# Side-chain replacements in a nanobody directed at PTS transporter subunit EIIB

The target is PTS transporter subunit EIIB from an unclassified Cellulomonas.

Target sequence: MTEVDAARVADALLAAVGGVGNIALLTRCWARLRFELVNPDAVDRDAVSAVPEVVLGVHQHGQFQVVLRAGLLETFAALENLLLQPRPAQDRRDEDAPYER

Starting nanobody (VHH), numbered sequentially along the chain: QVQLQESGGGLVQAGGSLRLSCAASGQTSGIDTMGWFRQAPGKEREFVAYIVWDSGRAYYADSVQGRFTISRDNAETTVYLQMNSLKPEDTAVYYCAADVPNPDNPYAYDDYWGQGTQVTVSS

Structure prediction before any mutation:
């Protein structure tokens, strides 16, 4: 999976699970992205299934879990970068700071 | 610690079948999932199948759905992959994998995998 493909998949999944504000914790294992969501009902199941790289999405163990055909580690890293991006007004790494990973 | 030992790989003609086994040993009581991924030369790792240990529920990549079956033996802490209707595209090293919740951080998982077993499907 290319860096561009991982970023696209991460953006699509982030939107499909209800956005940055809906993710309490993101982890992964050998097969799964694991989302602990503030509101599990905000997941757009159709949007998740529309991502070509997704094999399945399921609610399990109090999480929403996504299995990818390939590129799990690259997609996880891209999601982590999106979750770590500075937010306007709240973020002191402010005006001149580059993005952190 | 969990150790995983694969067996059952080999050379088979297209249309044939193989059965892979993966035995887990060590501290296996916390296993959440076990399953398989594969990697062919020059390709990235590809998910094949996994089984949720507590429920026995199985999930498959669409490329193997209907041809491969994952199953488990709870008493032996072993998973099997029955591979039917094999194609040359299934040629790869198959790795067994497992995850266990980290005892110090239950939101994190420790992953384990074996050395892999070669499956070669000739045309």

All structures and binding effects described here are computed predictions that await experimental testing.

## 1. D111W

The CDR3 replacement D111W is predicted to impair binding severely relative to the starting design. Binder D111 forms a salt bridge with target R28, rests against target C29 and W30, and hydrogen-bonds to the backbone of that tryptophan. The mutant cannot be placed reliably on the target, plausibly because a bulky, neutral indole cannot reproduce these polar interactions. The starting design remains the current lead.

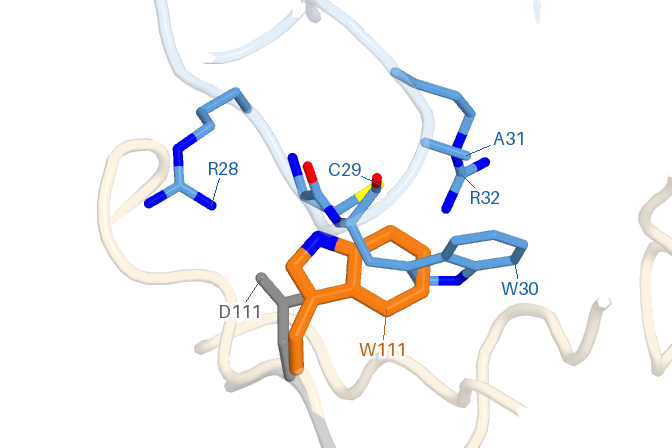
D111W overlaid on the earlier pose near target R28, C29 and W30, with the old side chain in gray, the new one in orange and target residues in blue. Throughout, dashed lines are the polar contacts of just the one model drawn; the discussion ignores those that don't recur across predictions.

## 2. T33L

With T33L in CDR1, the nanobody underperforms in silico by a wide margin. The threonine hydrogen-bonds to target W30, whereas the mutant has no dependable binding geometry. Leucine both removes the hydroxyl and adds bulk, and either change could be responsible.

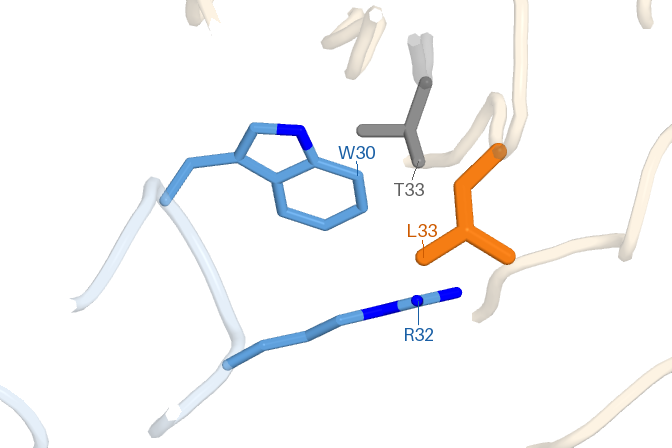
Binder replacement T33L beside target W30 and R32.

## 3. Y107F

The CDR3 mutant Y107F performs about as well as the current lead in silico and is not adopted. Both aromatic side chains lie against target L25 and E36, and the backbone hydrogen bond to target T27 persists. The tyrosine hydroxyl therefore appears to contribute little.

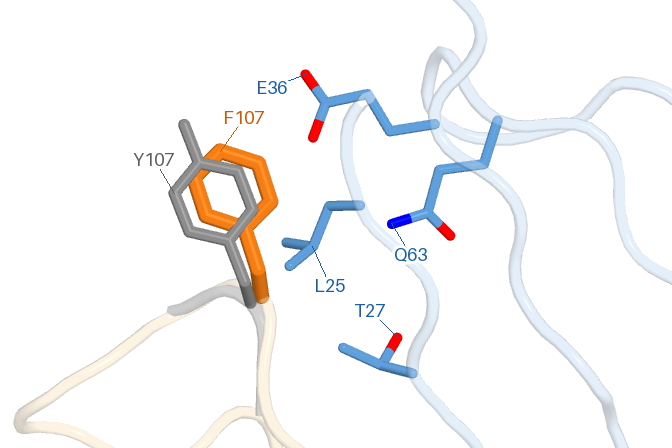
Y107F with target L25, T27, E36 and Q63.

## 4. D99G

D99G, in CDR3, is predicted to impair binding greatly. Binder D99 contacts target C29 and W30 and forms a salt bridge with target R32, while glycine only grazes W30.

The nanobody also shifts on the target. Binder F37 now meets target A31, binder Y59 hydrogen-bonds to target Q60, and binder W113 reaches target W30, but binder Y107 loses contact with target E36. The added interactions apparently do not compensate for the missing aspartate.

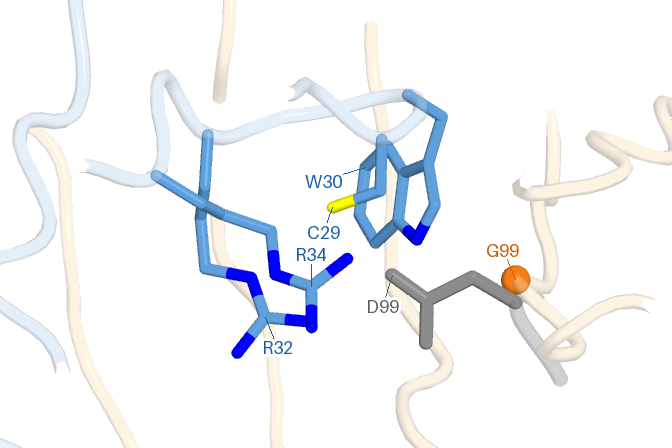
The D99G site among target C29, W30, R32 and R34.

## 5. A97W

Introducing A97W into CDR3 gives a mutant that strongly underperforms in silico. The alanine methyl group sits directly against target W30, and with tryptophan in its place no credible complex emerges. The likely explanation is that this space accommodates only a small side chain.

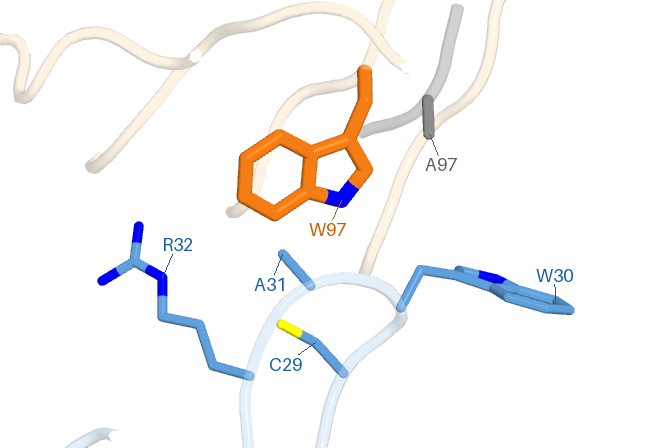
A97W next to target C29, W30, A31 and R32.

## 6. Y109A

The CDR3 replacement Y109A is predicted to improve binding, and this mutant becomes the current lead. The tyrosine touches target C29 and R34 and hydrogen-bonds to the latter. Alanine keeps only the C29 contact, and the salt bridge between binder D32 and target R34 also disappears.

These losses do not explain the gain. One possibility is that fitting the large ring beside target R34 costs more than its interactions return.

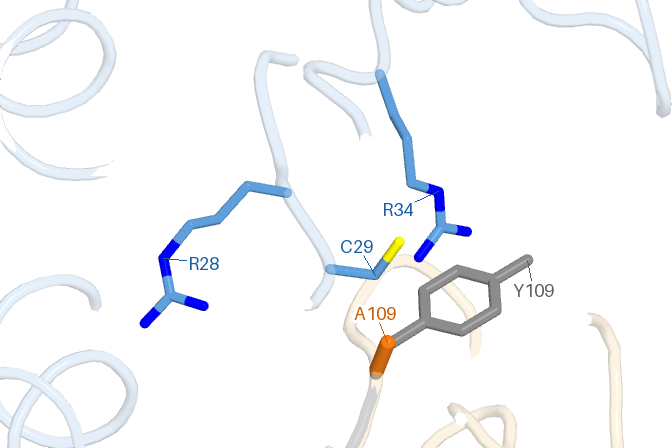
Y109A near target R28, C29 and R34, with the previous binder superimposed on the new pose.

## 7. T33L

On the lead carrying Y109A, T33L again underperforms heavily in silico. The hydroxyl that bonds to target W30 is removed, and the nanobody's placement becomes uncertain. The preference for threonine over leucine thus holds with either residue at binder position 109.

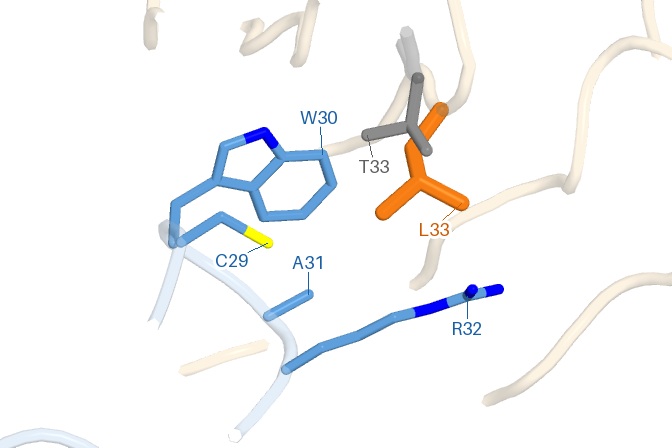
T33L with target C29, W30, A31 and R32.

## 8. D99E

Lengthening the binder's acidic side chain through D99E is predicted to impair binding sharply. Aspartate pairs with target R32 while fitting against target C29 and W30, but glutamate yields no trustworthy arrangement. Because the charge is unchanged, the result suggests that the reach and orientation of the carboxylate matter.

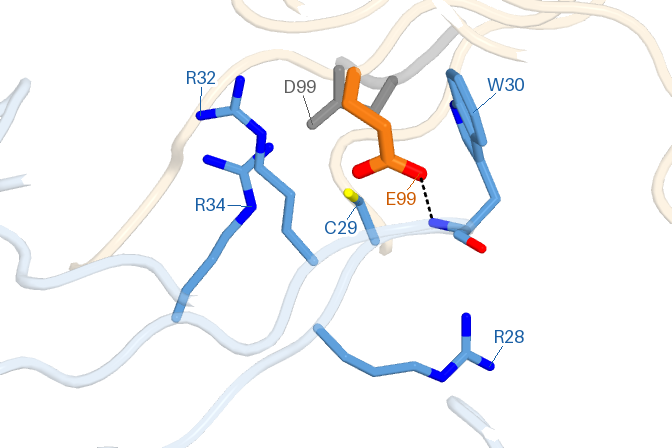
D99E surrounded by target R28, C29, W30, R32 and R34.

## 9. D99A

The D99A mutant underperforms the current lead substantially in silico. Alanine lacks the carboxylate that engages target R32, and no well-defined complex is obtained. Since alanine does not share glycine's unusual backbone freedom, flexibility alone is unlikely to account for the earlier D99G result.

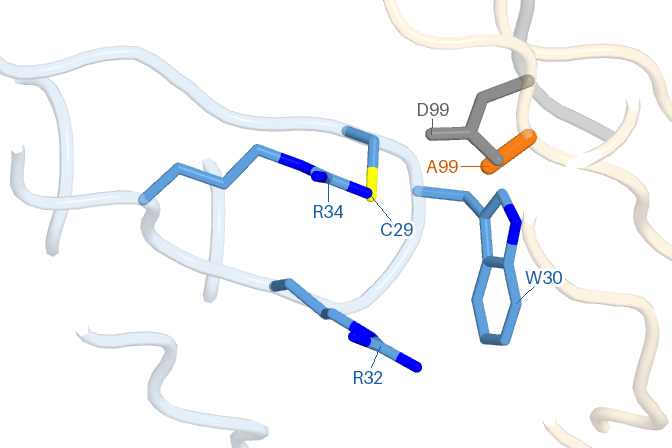
D99A alongside target C29, W30, R32 and R34.

## 10. D99H

D99H is predicted to impair binding markedly. Histidine can form hydrogen bonds, but its larger, mostly neutral ring is a poor substitute in a salt bridge with target R32. The mutant's orientation on the target is unresolved, consistent with a site that needs both negative charge and a short side chain.

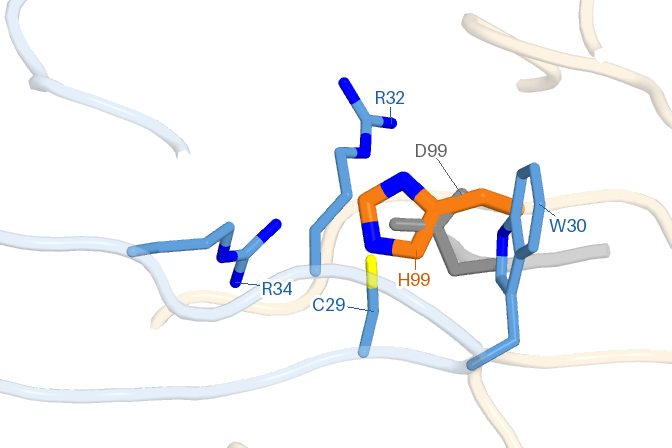
Target C29, W30, R32 and R34 around binder replacement D99H.

## 11. T33V

In silico, the CDR1 mutant T33V underperforms severely. Valine closely matches threonine in size and branching but cannot make its side-chain hydrogen bond to target W30, and no reliable binding mode is found. Taken with T33L, this points to loss of the hydroxyl as the shared problem.

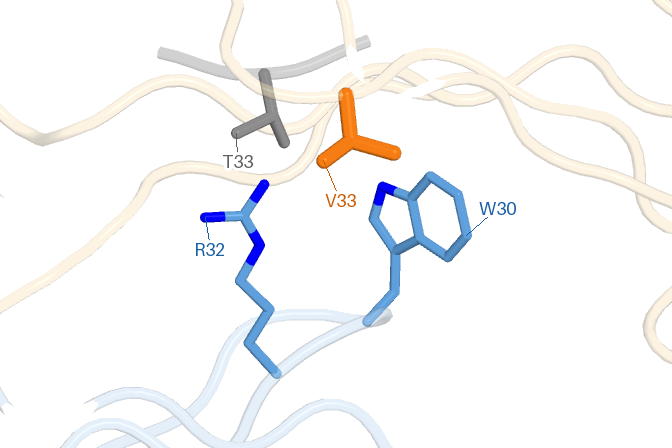
T33V close to target W30 and R32.

## 12. D32E

The CDR1 replacement D32E is predicted to impair binding to a large degree. In the current lead, binder D32 forms a salt bridge with target R32 and a hydrogen bond with target H61. The mutant complex is too uncertain for contacts to be assigned. As at binder position 99, an extra methylene may carry the carboxylate out of register with its partners.

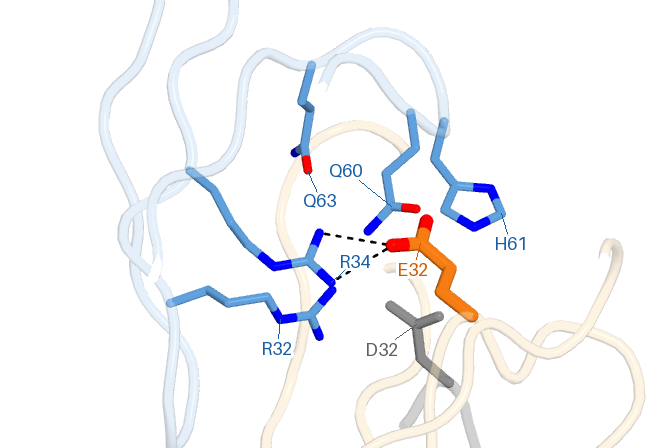
D32E with target R32, R34, Q60, H61 and Q63.

## 13. Y50H

With Y50H in CDR2, the design greatly underperforms in silico. The tyrosine ring lies against target W30, R32 and V67, whereas the histidine mutant settles into no convincing position. A smaller, more polar ring probably covers this largely nonpolar patch less effectively.

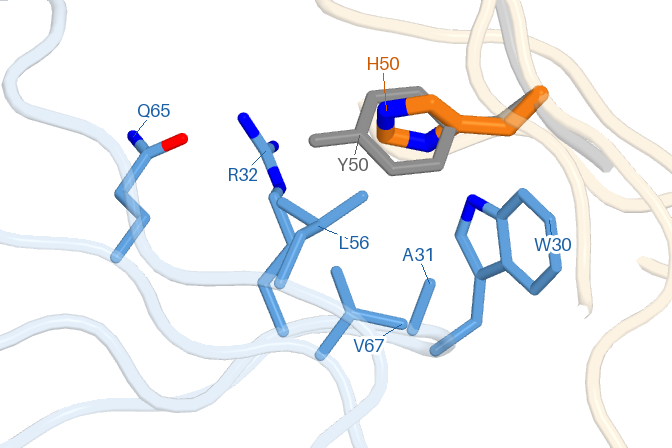
Y50H superimposed on the earlier pose, with target residues including W30, R32 and V67.

## 14. D111Q

Changing binder D111 to glutamine, D111Q, is predicted to impair binding strongly. The amide retains hydrogen-bonding capacity, but it cannot form the salt bridge with target R28 and may overshoot the backbone of target W30. As with D111W, no dependable complex results. Both replacements remove charge and add size, so the two effects cannot be separated.

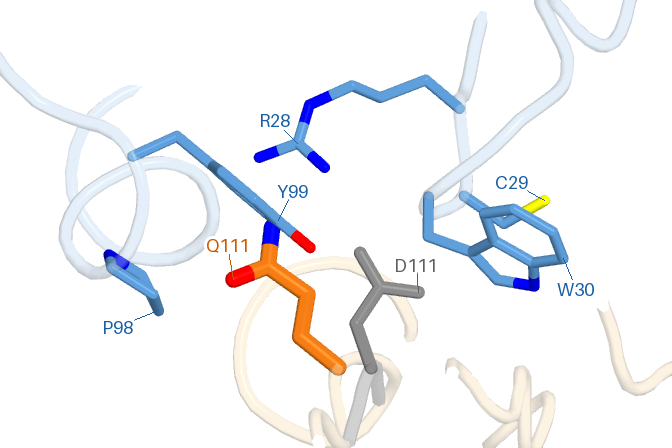
D111Q overlaid on the earlier pose, with target R28, C29, W30, P98 and Y99.

## 15. V52A

The CDR2 mutant V52A underperforms in silico by a large margin. Valine rests against target Q60, while alanine maintains no consistent contact with the target. Elsewhere, binder E44 loses its hydrogen bond to the backbone of target M1 and its contact with target A70, and binder Y59 separates from target V58. The spread of these losses suggests that the valine helps seat the whole nanobody.

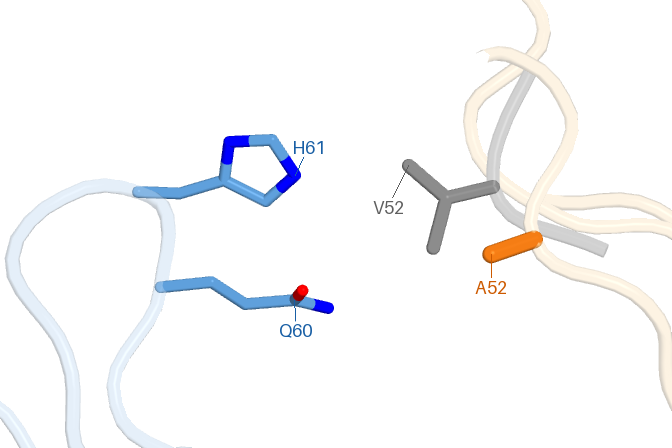
V52A opposite target Q60 and H61.

## 16. Y107R

The CDR3 mutant Y107R outperforms the current lead in silico and takes its place, retaining Y109A. Arginine preserves the contact with target L25 and forms a salt bridge with target E36, against which tyrosine simply rests. A backbone hydrogen bond to target R34 replaces the one to target T27.

Arginine seems well suited here because its aliphatic stem can lie along a leucine while its charged tip meets a glutamate. The neutral outcome of Y107F fits this reading, although the rearranged backbone bond may also contribute.

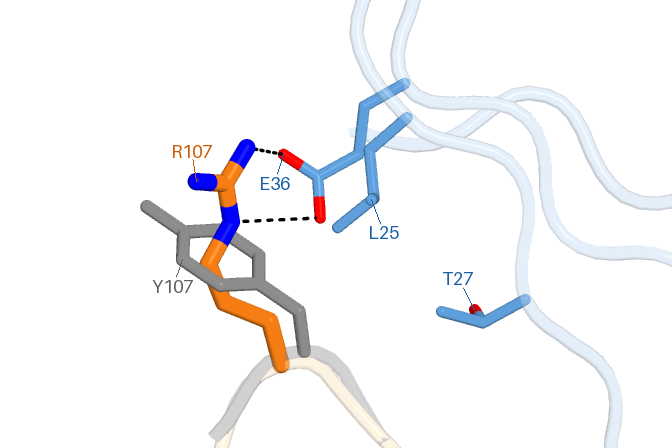
Y107R beside target L25, T27 and E36.

## 17. A98W

Added to the lead carrying Y109A and Y107R, the CDR3 replacement A98W is predicted to impair binding severely. Both alanine and tryptophan make only marginal contact with target W30, so direct interactions do not explain the result. Binder D32 regains its salt bridge with target R34, but binder R107 loses its backbone hydrogen bond to that residue, and binder Y59 parts from target V58. The added bulk may act indirectly by disturbing the base of CDR3.

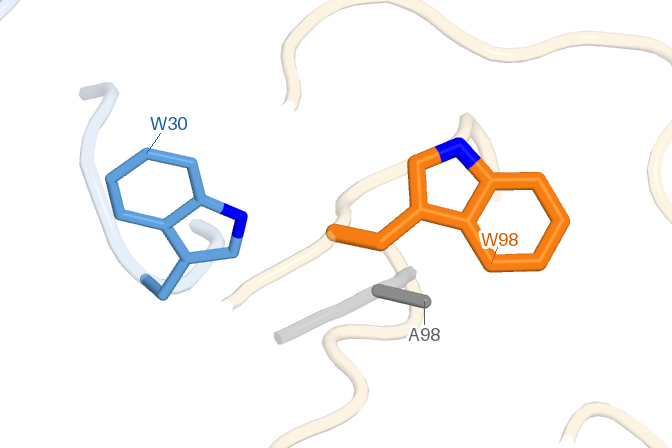
A98W shown with target W30.

## 18. D99G

Repeated on the current lead, D99G underperforms drastically in silico. Glycine removes the side chain that pairs with target R32 and contacts target C29 and W30. Whereas the earlier glycine mutant adopts a shifted position, this one has no well-supported placement. The replacements at binder positions 107 and 109 apparently do not make the aspartate dispensable.

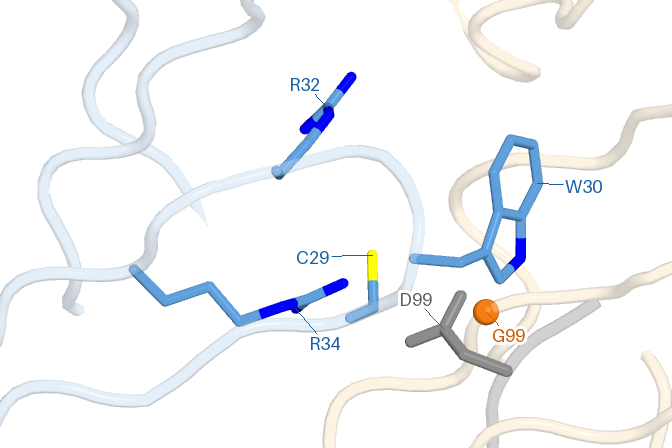
D99G in the vicinity of target C29, W30, R32 and R34.

## Final design and target preferences

The best design carries Y107R and Y109A and far outperforms the starting nanobody in silico, with a confidently predicted interface.

Final sequence: QVQLQESGGGLVQAGGSLRLSCAASGQTSGIDTMGWFRQAPGKEREFVAYIVWDSGRAYYADSVQGRFTISRDNAETTVYLQMNSLKPEDTAVYYCAADVPNPDNPRAADDYWGQGTQVTVSS

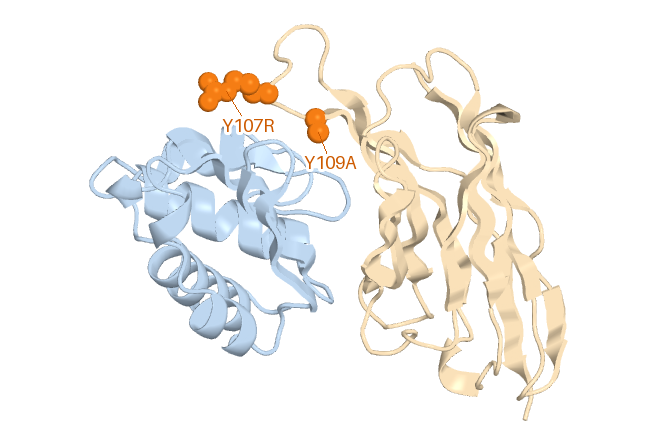
The whole final complex, with the target in pale blue, the binder in pale orange and the replaced side chains R107 and A109 as orange spheres.

The predictions favor a binder that encloses target W30. Binder F37, F47 and Y50 supply aromatic surfaces, A97 provides a close-fitting methyl group, and T33 offers a hydrogen-bonding hydroxyl. Around this core, short acidic side chains are preferred: binder D32 and D99 pair with target R32, and binder D111 pairs with target R28.

Farther out, the favored binder residues are valine at 52 against target Q60, arginine at 107 beside target L25 and E36, and alanine at 109 against target C29. The final model also places binder D54 at target H61, binder D62 at target R69, binder Y59 on target L56 and V58, and binder E44 at target M1 and A70, close to the like-charged target E74. These binder positions, like F37 and F47, are not varied, so their preferences remain open.

The predictions argue against lengthening the binder's aspartates at 32 and 99, exchanging those at 99 and 111 for neutral residues, removing the hydroxyl at 33, shrinking the side chains at 50 and 52, or placing tryptophan at 97 or 98. They favor preserving the close fit around target W30, with a small side chain at binder position 109 and a positive charge facing target E36.